# Mutating a nanobody against a bacterial methyltransferase

The target is a bacterial methyltransferase, or possibly one domain of it.

Target sequence: MNRAAYNAIAPRWDEARRSFYGREQFYLDTLLAGVPSGATVLDAGCGTGRPMAEYVIARGMRVVGYDQSEGMLALARQRFPEQRWICAALENCEFDGGEAAEGKREDAETGGARYAAAICWDALFHIERHHHQTILRRIRDRLHPGARLMLTCGGSEHPAFTDTMFGETFFYDSHTPEETLALLAGLGFRPLVAEFMNPPTGGRDKGRYAVVAQLG

Starting nanobody, numbered sequentially rather than by an antibody scheme: QLQLQESGPGLVKPSETLSLTCTVSGGSISSGAYYWGWIRQPPGKGLEWIGHIEYDGSTDYNPSLENRVTISVDTSKNQFSLKLSSVTAADTAVYYCARGFYIGYGSVLSGYRGQGTLVTVSS

Predicted complex (target, then binder):
């Protein structure tokens, strides 16, 4: 969902989304606690590489980024050409780092990348909710034991909907915060941070919920 | 280049109204692509969203503050403002104005924000 809409607005998004909002740096610092320099971090829904992947790279880590939008990834590749940027829909990939697609390297583990941490930020709710558990499970299967995951989900009970951003129509769907925490618990995650970034209002803002969770 | 600047008193007495203005230059509030908002950071704490307004006057407020907050826009002066009534010491914070947009479920105030202004609530 939303591939064409993000392609259309990629320069506008990049101009608008340069830096952290709210407690986003705190969430990333919590995610990356104990992660050594040189480790590889998954960014599922990486967009233009800012601000999340940019921060990870600045900390001396490597990024494997997935995004379905070629327009968004063009900016990420230009900005951070030494990182791995893979064009794929999150619901249709295994997060293997692209090595399985090349058919070359099988190691003794699961064949492909293992990650010290994972990000799925402002991406999951662009995908129909019945895919969310499978996406999160596939991310979990690529994490080192004890690694952390940072994600956002919708902040309230609401059916799937569309809304406009920068003149383009976007699809949205999400489980509630309670349901998302339950999905994470069922996958072996324990929350370290679980809070509203934006509480739901009586108006347009349906809320955004932030989770940093550790695999157990 | 877009710039946002907060102005207003740095000291407010308890029970009075905190009032701030944000002046926007290098861009127009009337564009309709963005909303304009206020966030604050109490000493030693994280950022808290206060609310925002679109050029047409439509508002969304943090529910914990909505009974005390009013945000207004003056497109002719390219300004927007915050009033927070009945303040207490808990309202002492650095206040920032900012430009934002929605990403579906919730607002995101962008990295385009002012330098911030400390407002202290004290007798």
């Amino acid at each position: 969902m939303n591939r064409a809409a993000y392609n259309a607005i990629a320069p506008r998004w990049d101009e608008a989304r340069r830096s952290f909002y709210g407690r986003e740096q705190f969430y990333l610092d919590t995610l990356l606690a104990g992660v050594p320099s040189g480790a590889t971090v998954l960014d599922a829904g990486c967009g233009t590489g800012r601000p999340m992947a940019e921060y990870v790279i600045a900390r001396g880590m490597r990024v494997v980024g997935y995004d379905q939008s070629e327009g968004m990834l063009a900016l990420a590749r230009q900005r951070f050409p030494e990182q791995r940027w893979i064009c794929a829909a999150l619901e249709n990939c295994e997060f293997d780092g692209g090595e399985a697609a090349e058919g070359k390297r099988e190691d003794a583990e699961t064949g492909g990348a293992r990650y010290a941490a994972a990000i799925c930020w402002d991406a999951l709710f662009h995908i129909e909710r019945h895919h969310h558990q499978t996406i999160l499970r596939r991310i979990r299967d690529r994490l080192h034991p004890g690694a952390r995951l940072m994600l956002t989900c919708g902040g309230s009970e609401h059916p799937a909907f569309t809304d406009t951003m920068f003149g383009e129509t976007f699809f949205y769907d999400s489980h509630t915060p309670e349901e998302t925490l339950a999905l994470l618990a069922g996958l072996g995650f324990r929350p370290l941070v679980a809070e509203f970034m934006n509480p739901p209002t009586g108006g347009r803002d349906k809320g955004r919920y932030a989770v940093v969770a550790q695999l157990g | 280049q877009l710039q946002l600047q907060e102005s207003g008193p740095g000291l407010v007495k308890p029970s009075e109204t905190l009032s701030l203005t944000c002046t926007v230059s290098g861009g127009s509030i009337s564009s309709g692509a963005y909303y304009w908002g206020w966030i604050r950071q109490p000493p030693g704490k994280g950022l808290e969203w206060i609310g925002h307004i679109e050029y047409d006057g439509s508002t969304d407020y943090n529910p914990s503050l909505e009974n005390r907050v009013t945000i207004s826009v003056d497109t002719s002066k390219n300004q927007f403002s915050l009033k927070l009534s009945s303040v207490t010491a808990a309202d002492t914070a650095v206040y920032y104005c900012a430009r934002g947009f929605y990403i579906g479920y919730g607002s995101v105030l962008s990295g385009y924000r002012g330098q911030g202004t400390l407002v202290t609530v004290s007798s």

All structures and effects on binding described here are computed, not measured.

1. Grafting G to D at position 106 onto the starting nanobody, the first running best, is predicted to loosen its grip on the target greatly. G106 lies in the binder's CDR3 loop, where it only grazes target residues N198 and D205. The variant cannot be placed on the target with confidence, so its contacts are unknown. Aspartate adds a side chain where there was none and restricts the backbone, either of which could disturb the loop. Repulsion from the target's D205 may add to the cost.

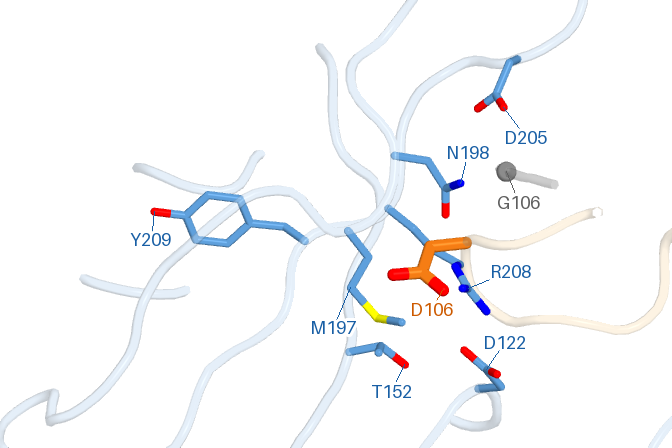
G to D at position 106, laid onto the earlier pose, with the old residue in gray, the new one in orange and target residues including N198, D205 and R208 in blue. These views use one predicted model apiece and draw its polar contacts as dashes; a bond that most other predictions lack is treated as absent in the text.

2. With G to Q at position 106, the predicted affinity is far lower than that of the running best. Glycine's light contact with target N198 and D205 again gives way to an uncertain binding mode. Since glutamine is neutral, charge alone cannot explain both losses. The position more likely depends on glycine's small size or its backbone freedom.

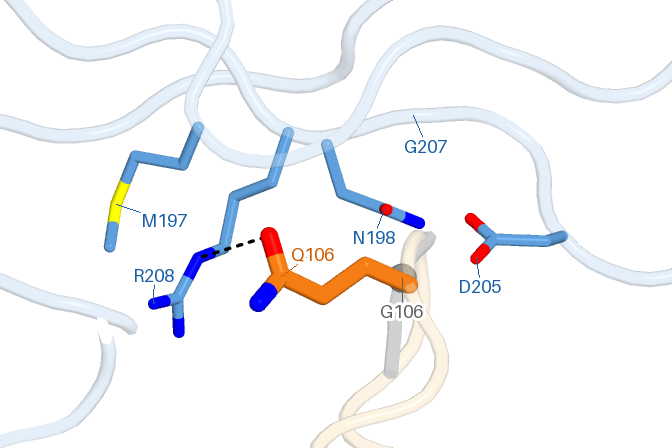
G to Q at position 106, with target residues including N198, D205, G207 and R208.

3. Bearing S to D at position 107, the binder is expected to bind less strongly. This CDR3 serine hydrogen bonds through its backbone to target N198 and D205, and through its hydroxyl to D205. No reliable pose emerges for the variant. A plausible cause is that aspartate replaces a hydrogen bond donor with a negative charge, right beside a target carboxylate.

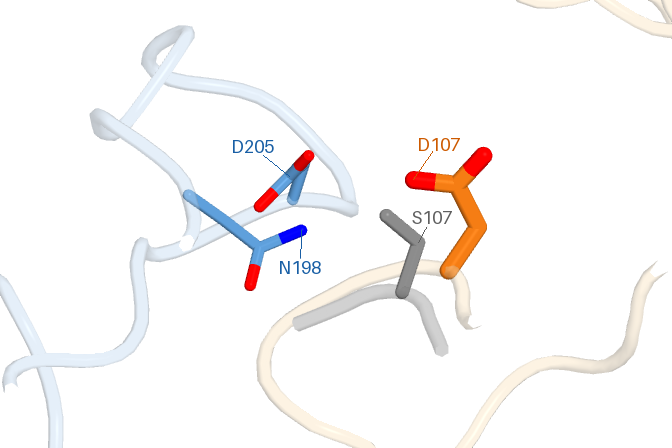
S to D at position 107, with target N198 and D205.

4. The variant with Y to Q at position 105 is predicted to bind much less strongly. In CDR3, Y105 nestles among target F125, G154, F161, Y172, D173, S174 and K206. Its hydroxyl bonds to the backbone of S174, while its own backbone pairs with those of K206 and G207. The variant's placement is unresolved. Glutamine can form hydrogen bonds, but it presumably cannot fill this partly aromatic pocket as a broad, flat ring does.

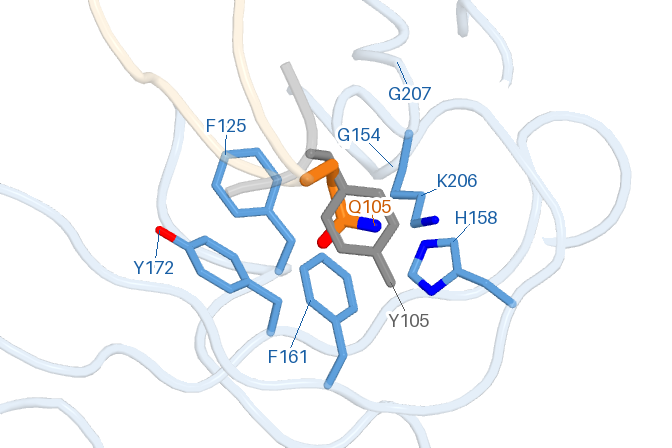
Y to Q at position 105, with target residues including F125, F161, Y172 and K206.

5. Introducing V to Q at position 108 into the running best loosens its modelled grip. V108, also in CDR3, rests against target R17, whereas the glutamine variant has no dependable fit. Arginine has a hydrocarbon stem beneath its charged tip, and a compact nonpolar side chain may suit that surface better than a longer, polar one.

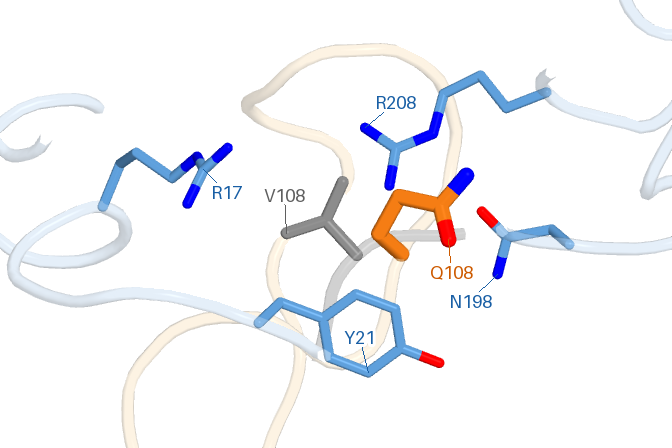
V to Q at position 108, laid onto the earlier pose, with target R17, Y21, N198 and R208.

6. For D to T at position 60, the computed affinity falls below that of the running best. D60, in CDR2, holds a target loop: it hydrogen bonds to T201, lies against G203 and bonds to the backbone of R204 and D205. How the variant would sit is unclear. A branched threonine with a single hydroxyl probably cannot reproduce the way a carboxylate accepts hydrogen bonds from neighbouring backbone amides.

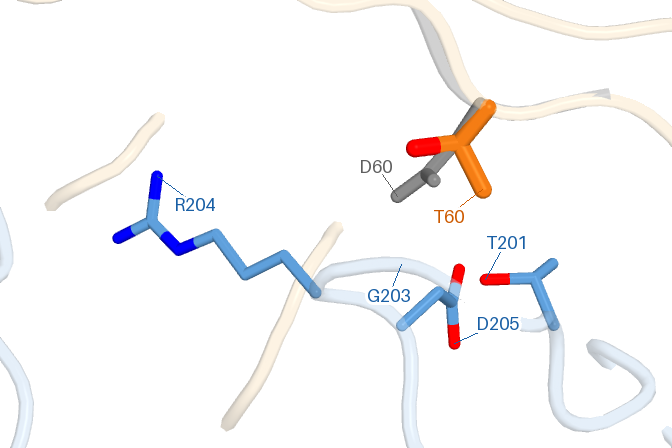
D to T at position 60, laid onto the earlier pose, with target T201, G203, R204 and D205.

7. Carrying V to D at position 108, the binder is predicted to bind less strongly. Valine's contact with target R17 might suggest room for a salt bridge, but the variant yields no trustworthy pose to support one. Both polar replacements weaken predicted binding, which suggests that nonpolar packing matters more here than matching the nearby charge.

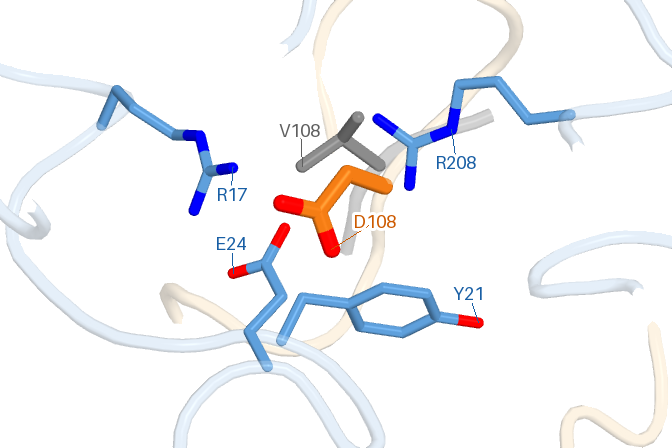
V to D at position 108, laid onto the earlier pose, with target R17, Y21, E24 and R208.

8. The variant with Y to D at position 102 is expected to bind less strongly. The CDR3 tyrosine lies against target R204 and D205, and the contacts of its replacement cannot be established. Aspartate could in principle attract the arginine, but it gives up the ring's packing surface and may also be repelled by D205.

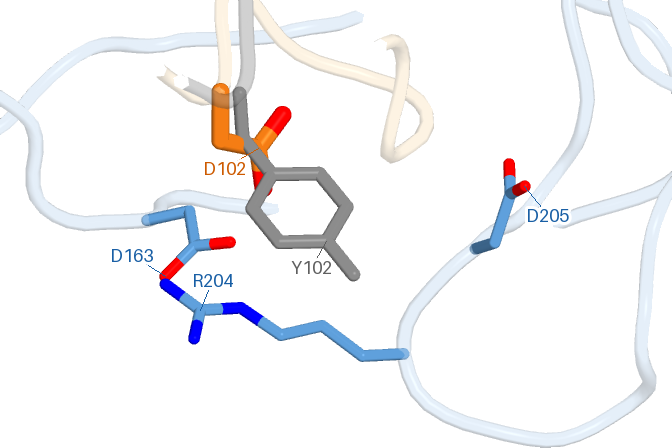
Y to D at position 102, with target D163, R204 and D205.

9. Grafting F to Y at position 101 onto the running best weakens its predicted hold. F101, in CDR3, sits in a hydrophobic patch formed by target W13, A16, M165 and F166. Tyrosine adds only a hydroxyl, yet the variant has no well-defined position on the target. That group may crowd the patch, or be buried without a hydrogen bonding partner. The starting nanobody is still the running best.

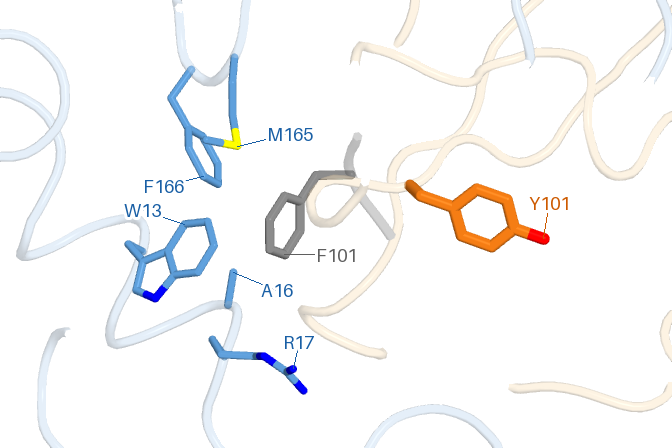
F to Y at position 101, with target W13, A16, R17, M165 and F166.

10. With S to D at position 31, the predicted affinity is higher than that of the running best. The CDR1 serine has no consistent contact with the target, while the aspartate forms a salt bridge with R12, in a target helix. Nearby, the binder's A33 gains contact with target F166. The benefit seems to come from adding a charge pair without giving up an existing interaction. This mutation is carried forward in the new running best.

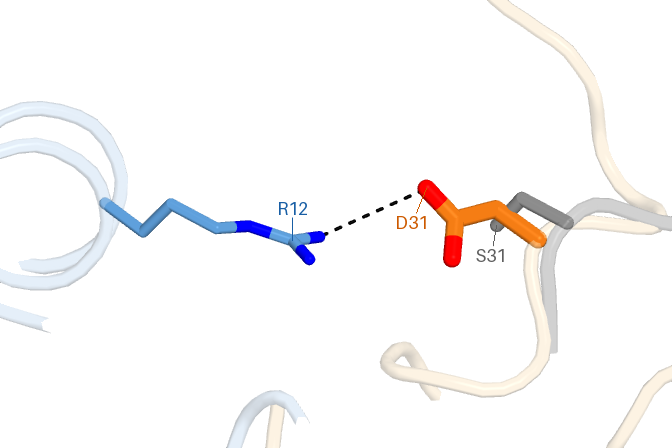
S to D at position 31, with target R12.

11. Bearing S to N at position 107, the binder is modelled as binding less strongly. In the current running best, S107 only brushes target N198, D205 and R208. Asparagine presses against N198, G207 and R208 and hydrogen bonds to the backbone of G207, so the contacts alone do not explain the loss. Taken with step 3, the result suggests that this part of CDR3 is better served by a side chain as small as serine.

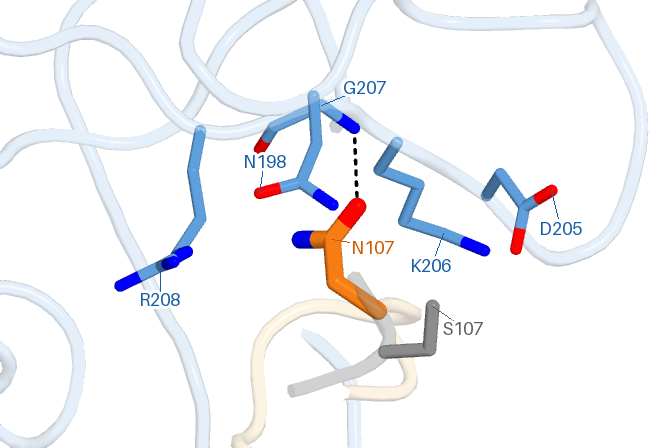
S to N at position 107, with target residues including N198, D205, G207 and R208.

12. The variant with G to L at position 106 is predicted to bind far less strongly. Where glycine just skims target D205, leucine reaches W13, D122, F125 and R208. Other binder contacts shift too: I103 trades target R208 for Y172, Y105 gains packing and a hydrogen bond with target H158, and Y35 loses its hydrogen bond to target R204. Leucine appears to intrude on the site used by I103. Acidic, neutral polar and hydrophobic replacements all carry a large predicted cost, which points to a need for glycine itself.

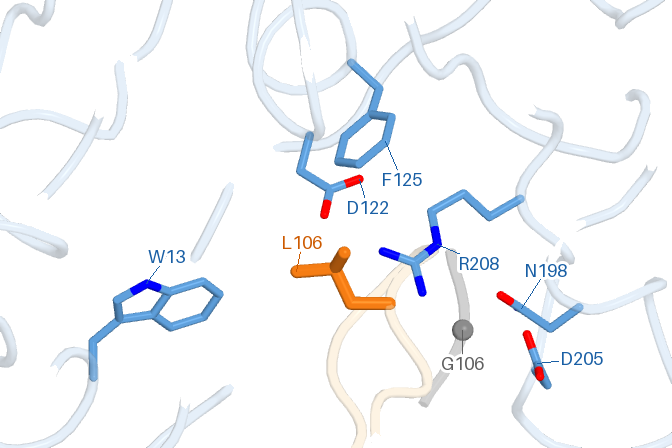
G to L at position 106, with target residues including W13, D122, F125 and R208.

13. Adding Y to F at position 34 to the running best loosens its computed grip. Either ring at this CDR1 position makes only glancing contact with target A16, so these contacts offer no explanation. In the starting design, however, Y34 hydrogen bonds to target E15, a hint that the hydroxyl is useful near this helix.

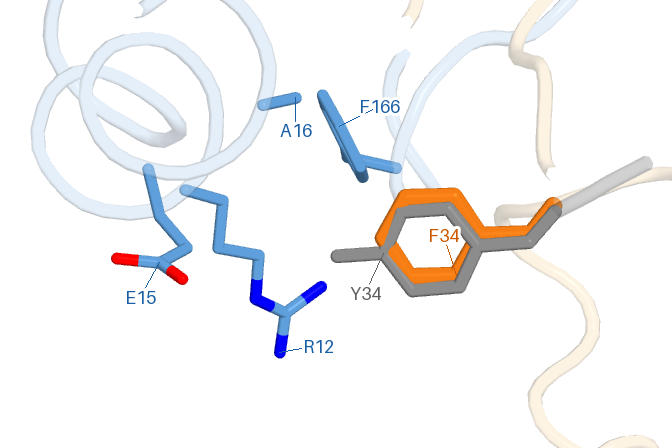
Y to F at position 34, with target R12, E15, A16 and F166.

14. For D to N at position 60, the expected affinity is lower than that of the running best. At this step D60 is only in slight contact with target T201 and D205, and asparagine makes no lasting contact at all. The two side chains are nearly the same shape. Together with the threonine result, this suggests that the carboxylate itself is what suits the target loop.

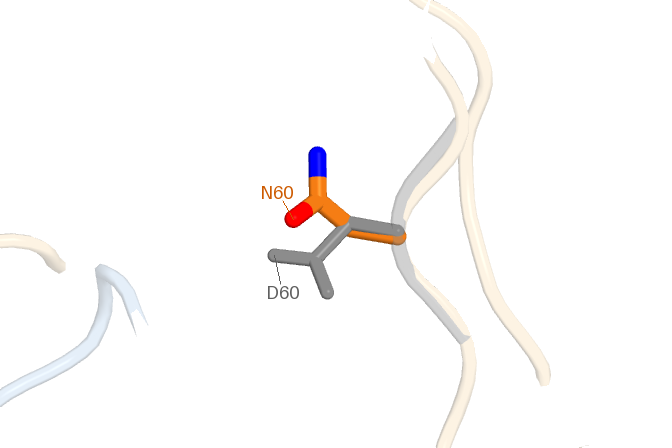
D to N at position 60, with the old binder laid onto the new pose and no target residue close enough to be drawn.

15. Carrying Y to I at position 35, the binder is predicted to bind much more strongly. The CDR1 tyrosine packs against target R204 and hydrogen bonds to it, whereas isoleucine has no regular contact with the target. Elsewhere in the binder, Y34 gains packing against target R12, D60 gains contact with target G203 and a hydrogen bond to its backbone, and Y102 loses contact with target D163. The benefit is probably indirect: removing the bulky ring may let neighbouring residues settle better on the target. This mutation joins D31 in the running best.

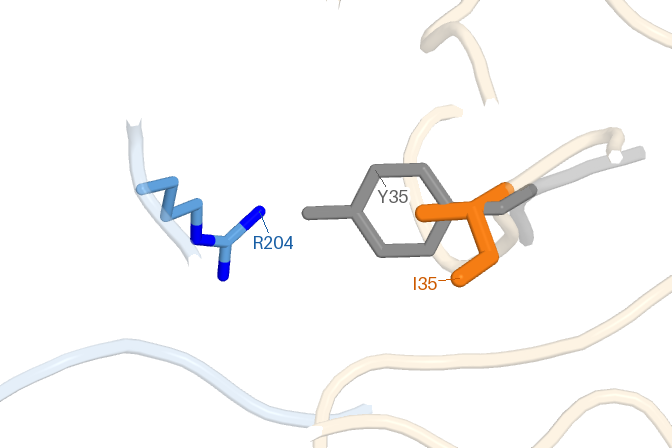
Y to I at position 35, with target R204.

16. The variant with I to L at position 103 is expected to bind about as strongly as the running best. The CDR3 isoleucine touches target D122 and R208. Leucine keeps only the R208 contact, and the binder's Y105 loses its packing against target G207. The site seems to tolerate a differently branched side chain of the same size, but with no predicted gain, isoleucine stays.

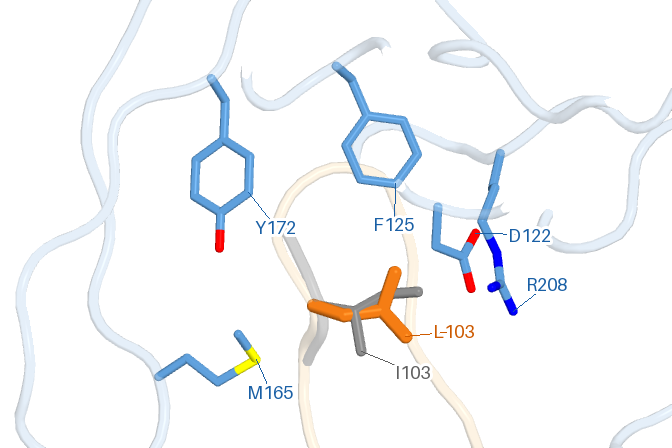
I to L at position 103, with target D122, F125, M165, Y172 and R208.

The best design overall combines S to D at position 31 with Y to I at position 35. It is predicted to bind far more strongly than the starting nanobody, and its interface is modelled with confidence.

Final sequence: QLQLQESGPGLVKPSETLSLTCTVSGGSISDGAYIWGWIRQPPGKGLEWIGHIEYDGSTDYNPSLENRVTISVDTSKNQFSLKLSSVTAADTAVYYCARGFYIGYGSVLSGYRGQGTLVTVSS

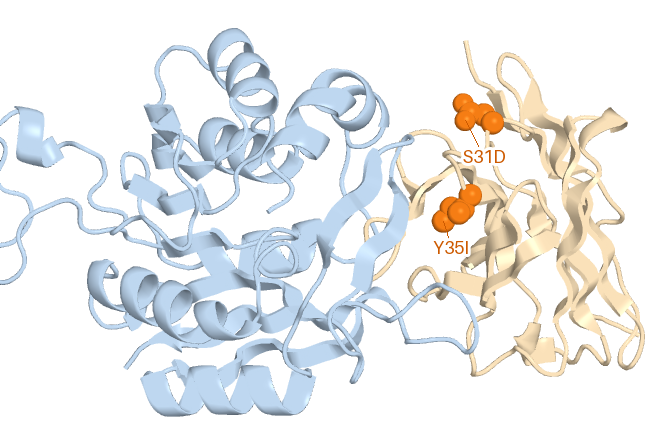
The final complex, with the target in pale blue, the binder in pale orange and the mutated side chains D31 and I35 as orange spheres.

Against this target, the predictions favor a binder whose CDR3 carries most of the interface. They favor phenylalanine at position 101 for the hydrophobic patch around target W13, M165 and F166, tyrosine at 102 against target R204 and D205, and especially tyrosine at 105 in the pocket lined by target F125, F161 and Y172. Position 103 accepts isoleucine or leucine. Beside target N198 and D205, the loop does best with glycine at 106 and serine at 107, followed by a nonpolar valine at 108 against target R17 and Y21.

Around this core, the predictions favor well-placed polar groups. The binder's D31 and Y34 engage target R12, and its D60 bonds to the target loop from T201 to D205, despite the like charge of D205. Salt bridges from binder E54 to target R204 and from binder R99 to target E15 appear in both the starting and final models, as do the hydrogen bonds of binder Y112 and the packing of framework W49 and P63 against target P199, although no step tests them. At position 35, isoleucine is preferred to tyrosine even though it gives up a direct contact.

The predictions disfavor adding a side chain at 106, enlarging 107, putting polar residues at 108, adding a hydroxyl at 101, and removing the rings at 102 and 105, the hydroxyl at 34 or the carboxylate at 60. An acid near a target arginine is favored at the previously unengaged position 31, but not at 102 or 108, where it replaces a residue that already packs against the target.